The target is turripeptide Lol9.1, from the venomous marine snails of the Conoidea; the sequence shown may be one domain of it: MKVYCLLLVLLVGLVSQAHGKPTKRCLSVCSAEYEPVCGSDGKTYANKCHLMTEACWSPTSITLVHEGKC
The starting binder is an antibody Fv, a VH paired with a VL: VH: QVQLVQSGAEVKKPGASVKVSCRASGYTFTDYIISWVRQAPGQGLEWMGWINPKYNRADYSQKLQGRVTMTTDTSTNTVYMELRTLQSDDTAVYYCARFYPLVPSPNPNYYLEVWGQGTTVTVSS VL: DVVMTQSPLSLPVTLGQPASISCRSSQSLLNSYGDTFLNWFQQGPGQSPRRLIYKVSKRESGVPDRFSGSGSGTDFTLKISRVEAEDVGVYYCMQLTQYPLTFGGGTKVEIK

Residues are numbered sequentially along each chain as shown. Both the structures and the outcomes below are computed by a model; nothing here has been measured. Each variant is built on the parent, the best design so far, and replaces it only if it is predicted to bind better.

The modelled site has two faces. One is the target's loop from Lys24 to Ala32, which carries the charge of Arg25 and the greasy side chains of Leu27 and Val29. The other is the helical stretch from Lys48 to Trp57, ending in the exposed aromatic ring of Trp57, with Glu54 close by. In the starting design, VH Ile33, Trp50, Asn52, Tyr55 and Arg57 gather around target Trp57. VH Lys54 forms a salt bridge with target Glu54, and Tyr55 hydrogen-bonds to the same residue. VH Tyr100 and VL Phe37 pack on target Val29, VL Tyr99 lies on target Arg25, and VL Tyr33 touches target Cys49.

In the VH Tyr100 to Pro, VH Asn109 to Leu and VL Tyr99 to Leu variant, the interaction with the target is predicted to be strengthened. In CDR-H3, Tyr100 packs on target Val29; Pro100 keeps that contact and adds Ser28. In CDR-L3, Tyr99 packs on target Arg25, while Leu99 reaches Leu27 as well. Position 109 has no lasting contact before or after. A plausible reason is that the smaller side chains let the loops settle closer to the target, though the three mutations cannot be separated. All three pass into the parent, where VH Trp50 now packs on target Leu27, Ser28, Val29 and Trp57.

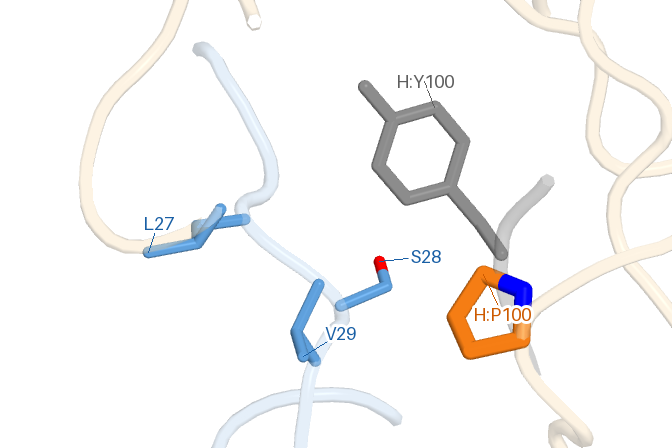
VH Tyr100 to Pro beside target residues Leu27, Ser28 and Val29, with the old side chain in gray, the new one in orange and the target's residues in blue. Throughout, dashed lines are the polar contacts of just the one model drawn; only those that persist from model to model count as bonds in the text.

With VH Pro104 to Asp, VL Lys55 to Pro and VL Pro100 to Leu, the binder is expected to bind less tightly. VH Pro104 packs on target Ala46 and His50; Asp104 keeps only a slight contact with Ala46 and a new one with Tyr34. VL Pro55 gives up a light contact with target Ser31, whereas VL Leu100 packs more firmly on Arg25. Elsewhere, VH Trp50 loses Leu27 and Val29, and VH Asp59 loses its salt bridge with target Arg25. A charged side chain probably suits the Ala46 surface less well than proline does. The parent is unchanged.

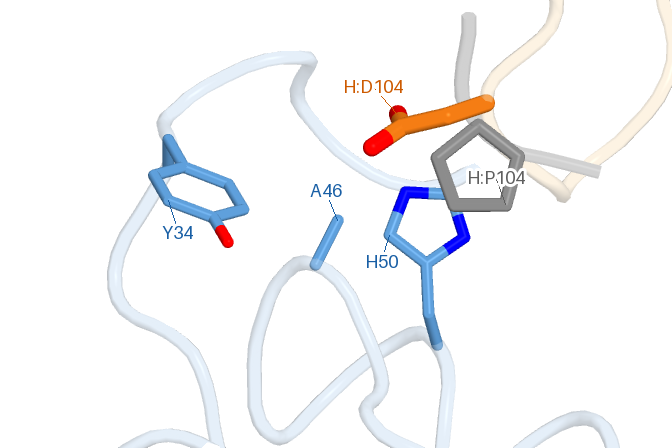
VH Pro104 to Asp, shown with target residues Tyr34, Ala46 and His50.

Following VH Pro106 to Thr and VL Pro100 to Asp, the target is predicted to be bound better than by the parent. VH position 106 makes no steady contact with either residue. VL position 100, in CDR-L3, changes character: proline only grazes target Arg25, while aspartate forms a salt bridge with it. Opposite charges offer the likeliest explanation, although the threonine's share remains untested. Both mutations join the parent.

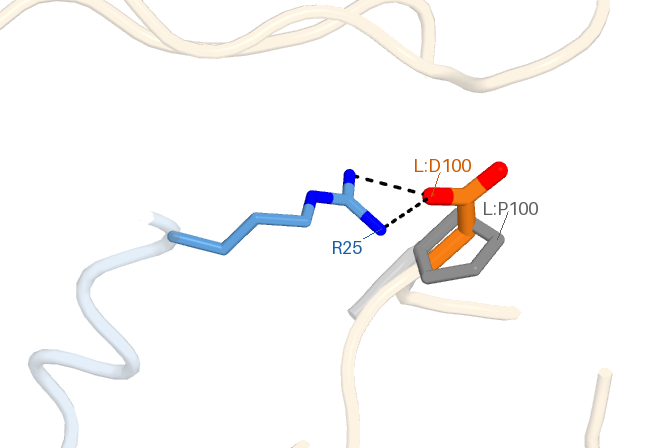
VL Pro100 to Asp, shown with target residue Arg25.

The predicted verdict on VH Tyr55 to Phe, VH Arg57 to Phe and VL Leu96 to His is greatly reduced binding. In the parent, Tyr55 hydrogen-bonds to target Glu54 and packs on Glu54, Trp57, Ser58 and Pro59. The Arg57 side chain hydrogen-bonds to the backbone of target Lys24, Cys56 and Trp57, and VL Leu96 packs on Val29. The variant's pose is too uncertain for its new contacts to be read. Phenylalanine cannot make the side-chain hydrogen bonds of tyrosine or arginine, which may account for part of the loss. The parent stays.

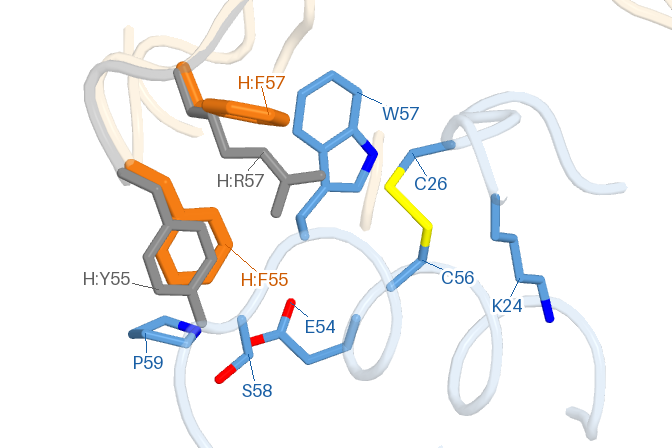
VH Tyr55 to Phe and Arg57 to Phe, shown with target residues Lys24, Cys26, Glu54, Cys56, Trp57, Ser58 and Pro59.

In the VL Phe37 to Tyr and VL Leu99 to Tyr variant, the interaction with the target is predicted to be much weakened. Both tyrosines keep the old packing and add hydrogen bonds, Tyr37 to the backbone of target Ser31 and Tyr99 to that of Cys26. Other contacts disappear, however: VH Trp50 with Val29, VL Tyr33 with Lys48, and the salt bridge between VH Asp59 and Arg25, which gives way to a hydrogen bond with the backbone of Cys26. The added polar groups may cost more than they return. The parent is kept.

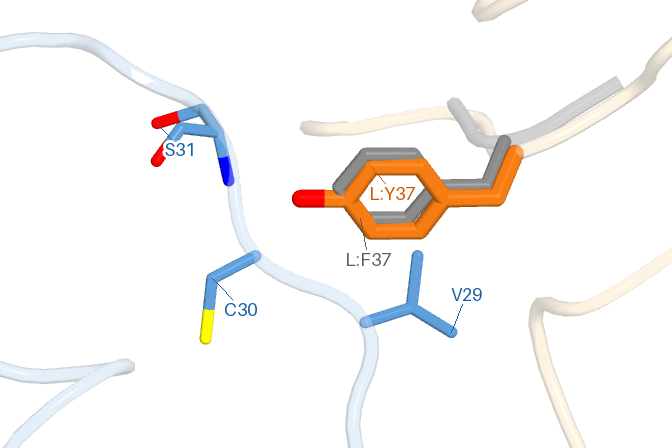
VL Phe37 to Tyr, shown with target residues Val29, Cys30 and Ser31.

With VH Pro100 to Leu and VL Leu99 to Ala, the binder is expected to bind far less tightly. VH Leu100 still packs on target Val29 but loses Ser28. VL Leu99 covers Arg25 and Leu27; Ala99 has only a faint contact with Arg25. VH Trp50 also comes away from Val29. Alanine is probably too small to fill the space leucine occupies. Neither mutation is carried forward.

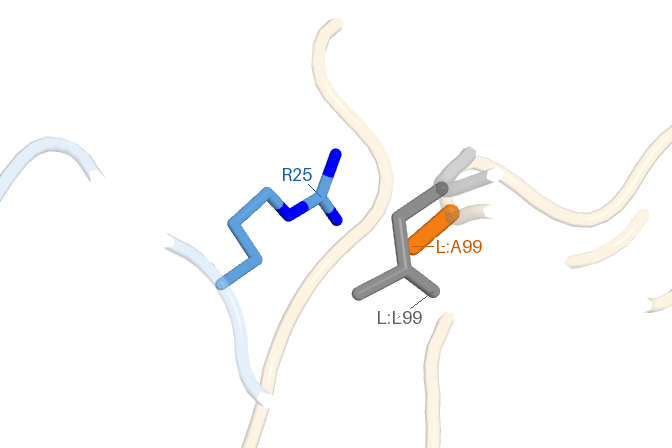
VL Leu99 to Ala, shown with target residue Arg25 and the old binder laid onto the new pose.

Following VL Thr97 to Tyr and VL Gln98 to Phe, the target is predicted to be bound far worse than by the parent. Thr97 and Gln98 each touch target Leu27 only lightly; Tyr97 does the same, and Phe98 loses the contact. The larger change is in VH, where Trp50 lets go of Leu27, Ser28 and Val29 while the framework residue Trp47 moves onto Arg25. The two bulky rings may be crowding the neighboring loops. The parent remains.

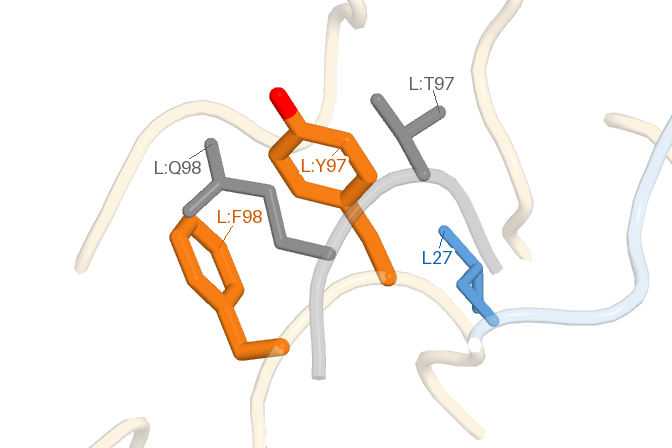
VL Thr97 to Tyr and Gln98 to Phe, shown with target residue Leu27.

The predicted verdict on VH Pro100 to Leu and VL Phe37 to Tyr is reduced binding. Both have appeared before with other partners, and their contacts repeat: Leu100 keeps Val29 without Ser28, and Tyr37 keeps Val29 and Cys30 while hydrogen-bonding to the backbone of Ser31. VH Trp50 loses Val29, and VH Arg57 loses its hydrogen bond to the backbone of Lys24. The new hydrogen bond apparently does not offset these losses. The parent holds.

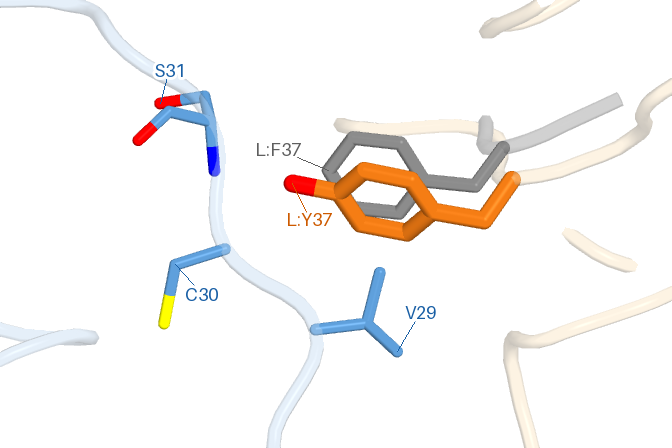
VL Phe37 to Tyr in the variant that also carries VH Pro100 to Leu, shown with target residues Val29, Cys30 and Ser31.

In the VH Ile33 to Lys and VH Arg57 to Asp variant, the interaction with the target is predicted to be greatly weakened. Lys33 still packs on target Trp57, as Ile33 does. Asp57 also packs there and gains a salt bridge with Lys24, but the three hydrogen bonds from Arg57 to the target's backbone are gone. One charge pair seems a poor exchange for them, though Lys33 may contribute to the loss. The parent stands.

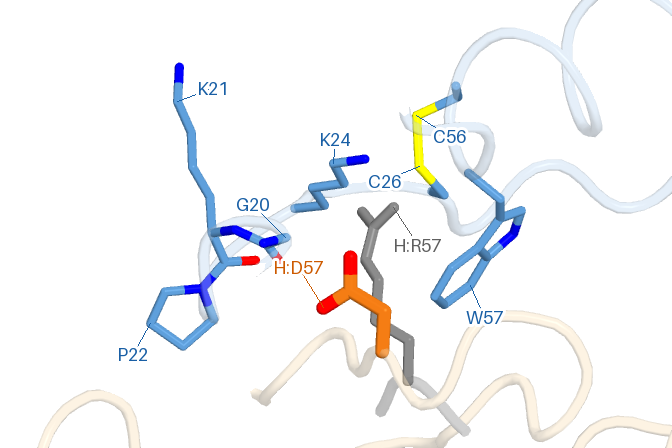
VH Arg57 to Asp, shown with target residues Gly20, Lys21, Pro22, Lys24, Cys26, Cys56 and Trp57.

With VH Pro101 to Gln and VL Asp35 to Leu, the binder is expected to bind less tightly. Both positions have only marginal contacts before and after: Gln101 keeps Ser28 but not His50, and Leu35 stays near Ser31. Yet the whole pose shifts, and VH Trp50 loses Val29 while VL Tyr33 loses Lys48 and Cys49. The local contacts do not explain why. The parent is retained.

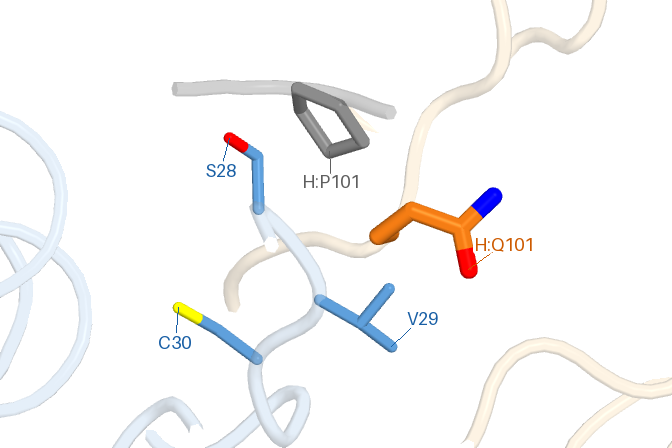
VH Pro101 to Gln, shown with target residues Ser28, Val29 and Cys30 and the old binder laid onto the new pose.

Following VH Trp50 to Gln, VH Tyr55 to Leu and VH Arg57 to Asp, the target is predicted to be bound worse than by the parent. Gln50 replaces broad aromatic packing with one hydrogen bond to the backbone of target Cys26. Leu55 keeps Trp57 but loses Glu54, Ser58 and Pro59. Asp57 again pairs with Lys24, this time without touching Trp57. The pose shifts, and VL Leu99 gains Cys26. Smaller side chains probably leave much of the Trp57 region uncovered. None of the three is kept.

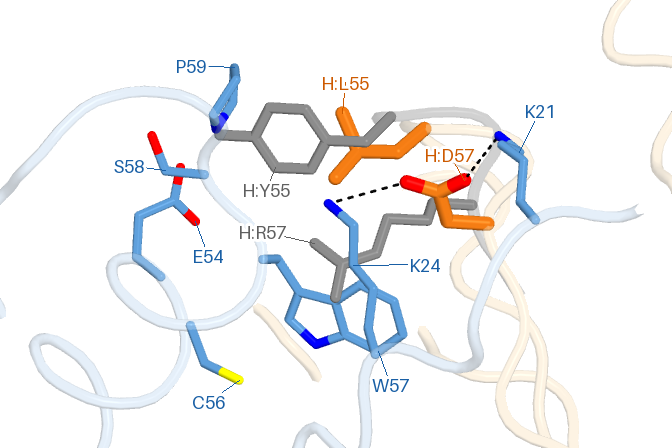
VH Tyr55 to Leu and Arg57 to Asp, shown with target residues Lys21, Lys24, Glu54, Cys56, Trp57, Ser58 and Pro59.

The predicted verdict on VH Asn52 to Ile, VH Arg57 to Leu and VH Leu102 to Ala is greatly reduced binding. Ile52 and Leu57 both still pack on target Trp57, but Leu57 cannot hydrogen-bond through its side chain as arginine does. The backbone of Leu102 hydrogen-bonds to target His50; Ala102 merely brushes His50 and Thr53. VH Ile33 and Trp50 also part from Trp57. The lost hydrogen bonds are a likely contributor. The parent is unaltered.

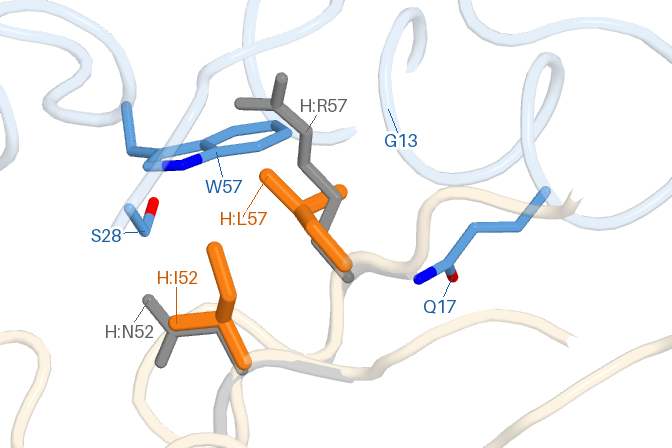
VH Asn52 to Ile and Arg57 to Leu, shown with target residues Gly13, Gln17, Ser28 and Trp57 and the old binder laid onto the new pose.

In the VH Pro101 to Phe, VL Leu99 to Arg and VL Asp100 to Val variant, the interaction with the target is predicted to be severely weakened. Phe101 gains packing on target Leu27 and Val29. Arg99, however, swaps leucine's packing for a hydrogen bond to the backbone of Arg25, and Val100 packs on Arg25 where Asp100 had a salt bridge. VH Asp59 loses its own salt bridge with Arg25. Adding a positive charge beside Arg25 while removing a negative one is probably unfavorable. The parent stays in place.

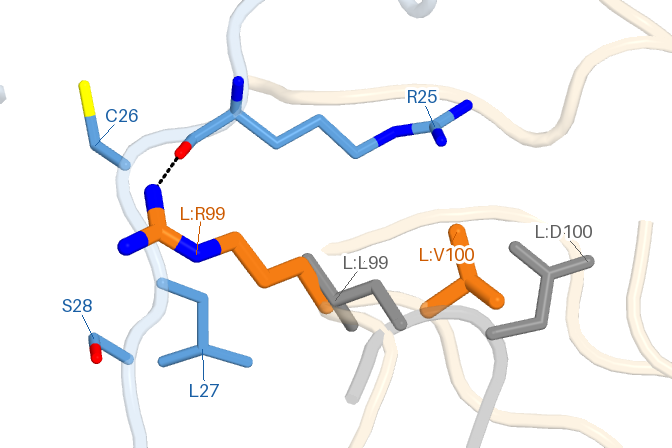
VL Leu99 to Arg and Asp100 to Val, shown with target residues Arg25, Cys26, Leu27 and Ser28.

With VL Leu96 to Ile and VL Leu99 to Pro, the binder is expected to bind less tightly. Ile96 still packs on target Val29, and Pro99 still covers Arg25 and Leu27. The listed differences lie in VH, where Ile33 gains Ser28 and Trp50 loses Val29. These contacts give no clear reason for the result. The parent continues.

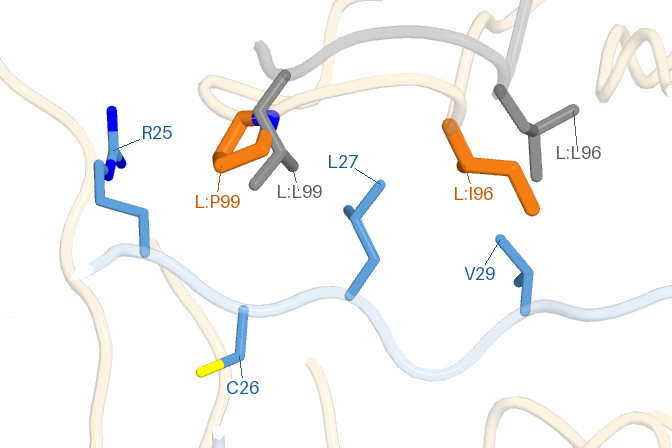
VL Leu96 to Ile and Leu99 to Pro, shown with target residues Arg25, Cys26, Leu27 and Val29.

Following VH Trp50 to Phe, VL Asp35 to Asn and VL Phe37 to Ile, the target is predicted to be bound far worse than by the parent. Phe50 packs on Arg25, Leu27 and Trp57 but misses Ser28 and Val29. Asn35 gains packing on Val29 and a hydrogen bond to the backbone of Cys30, while Ile37 drops Cys30. The pose shifts, and VL Tyr33 and Leu96 lose Lys48 and Val29 respectively. Phenylalanine's smaller ring may not span what tryptophan does. The parent is not replaced.

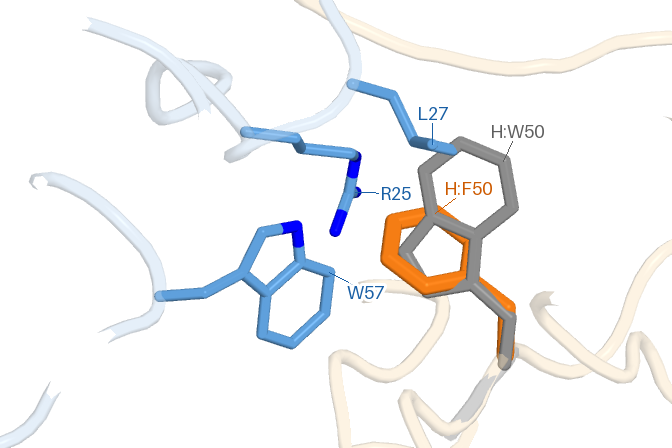
VH Trp50 to Phe, shown with target residues Arg25, Leu27 and Trp57 and the old binder laid onto the new pose.

The predicted verdict on VH Tyr55 to Phe, VL Phe37 to Ile and VL Leu99 to Ile is greatly reduced binding. Phe55 packs on the same four target residues as Tyr55 but lacks the hydrogen bond to Glu54. Ile37 and Ile99 retain only weak contacts, with Val29 and Arg25. The pose shifts; VH Trp50 loses Ser28 and Val29, and Arg57 loses the backbone of Lys24, while VH Pro104 gains Ala32. The missing hydroxyl and the thinner VL packing may both matter. The parent persists.

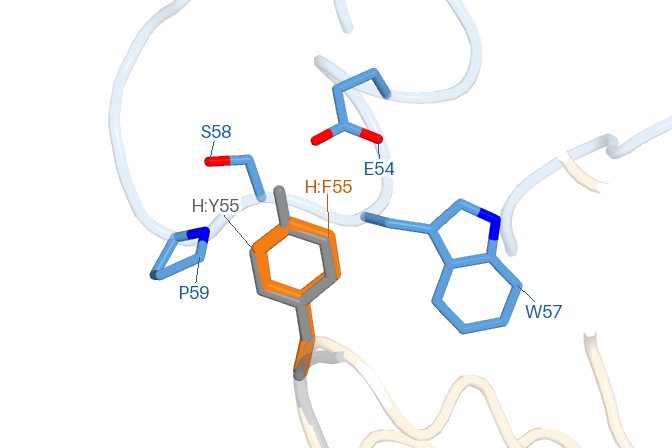
VH Tyr55 to Phe, shown with target residues Glu54, Trp57, Ser58 and Pro59 and the old binder laid onto the new pose.

In the VL Asp35 to Tyr and VL Leu99 to Ile variant, the interaction with the target is predicted to be much weakened. Tyr35 touches Ser31 as lightly as Asp35 does. Ile99 trades leucine's packing on Arg25 and Leu27 for a hydrogen bond from its backbone to Arg25. The pose shifts: VL Tyr33 moves onto Leu27 and Met52, VH Ile33 gains Ser28, VH Trp50 loses Leu27 and Val29, and VH Arg57 loses the backbone of Lys24. The lost packing from leucine may be part of the cause. The parent is unchanged.

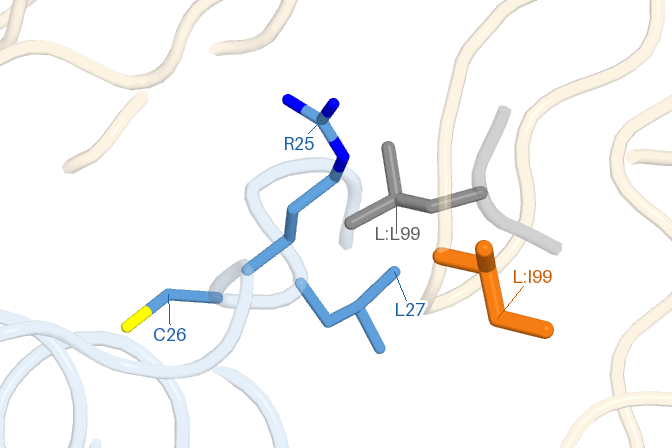
VL Leu99 to Ile, shown with target residues Arg25, Cys26 and Leu27.

The best design overall is therefore the parent that took on VH Pro100, Leu109 and Thr106 with VL Leu99 and Asp100. It is predicted to bind far better than the starting design, with moderate confidence in its modelled interface: VH: QVQLVQSGAEVKKPGASVKVSCRASGYTFTDYIISWVRQAPGQGLEWMGWINPKYNRADYSQKLQGRVTMTTDTSTNTVYMELRTLQSDDTAVYYCARFPPLVPSTNPLYYLEVWGQGTTVTVSS VL: DVVMTQSPLSLPVTLGQPASISCRSSQSLLNSYGDTFLNWFQQGPGQSPRRLIYKVSKRESGVPDRFSGSGSGTDFTLKISRVEAEDVGVYYCMQLTQLDLTFGGGTKVEIK

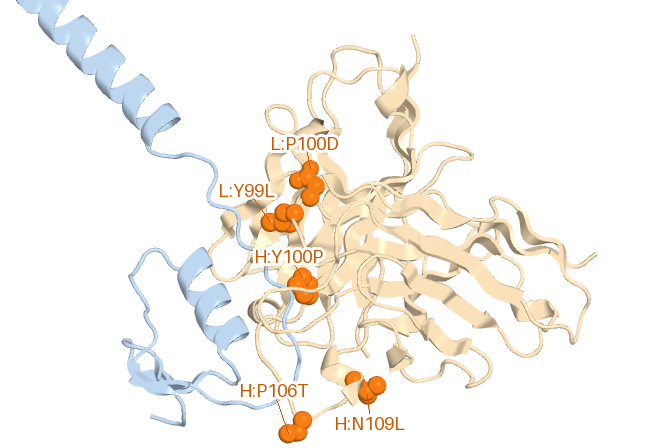
The whole final complex, with the target in pale blue, the binder in pale orange and the side chains that differ from the start as orange spheres.

What the predictions favor for this target is a broad aromatic and greasy surface, edged with well-placed polar groups. Every mutation was tried in company, so each lesson is a tendency rather than a proof.

VH Trp50 looks central, bridging the target's loop and Trp57. Glutamine and phenylalanine there both accompany losses, and every weaker variant with a readable pose gives up some of tryptophan's contacts. VH Tyr55 favors an aromatic ring with a hydroxyl, to cover Trp57 and reach Glu54. VH Arg57 favors a long side chain that can hydrogen-bond to the target's backbone; phenylalanine, aspartate and leucine all coincide with weaker predictions.

Around Val29, VH position 100 favors compact proline over leucine, and VL position 37 favors phenylalanine over tyrosine or isoleucine. VL position 99 favors leucine, which covers Arg25 and Leu27; tyrosine, alanine, arginine, proline and isoleucine all appear in weaker designs. Beside it, VL position 100 favors an acid to pair with Arg25, a role VH Asp59 shares.

The things to avoid are extra positive charge near Arg25, bulky rings at VL positions 97 and 98, and any new hydrogen bond bought at the price of established packing. Even positions with slight contacts, such as VH Pro101 and VL Asp35, deserve caution, because variants that change them also shift or loosen the wider interface.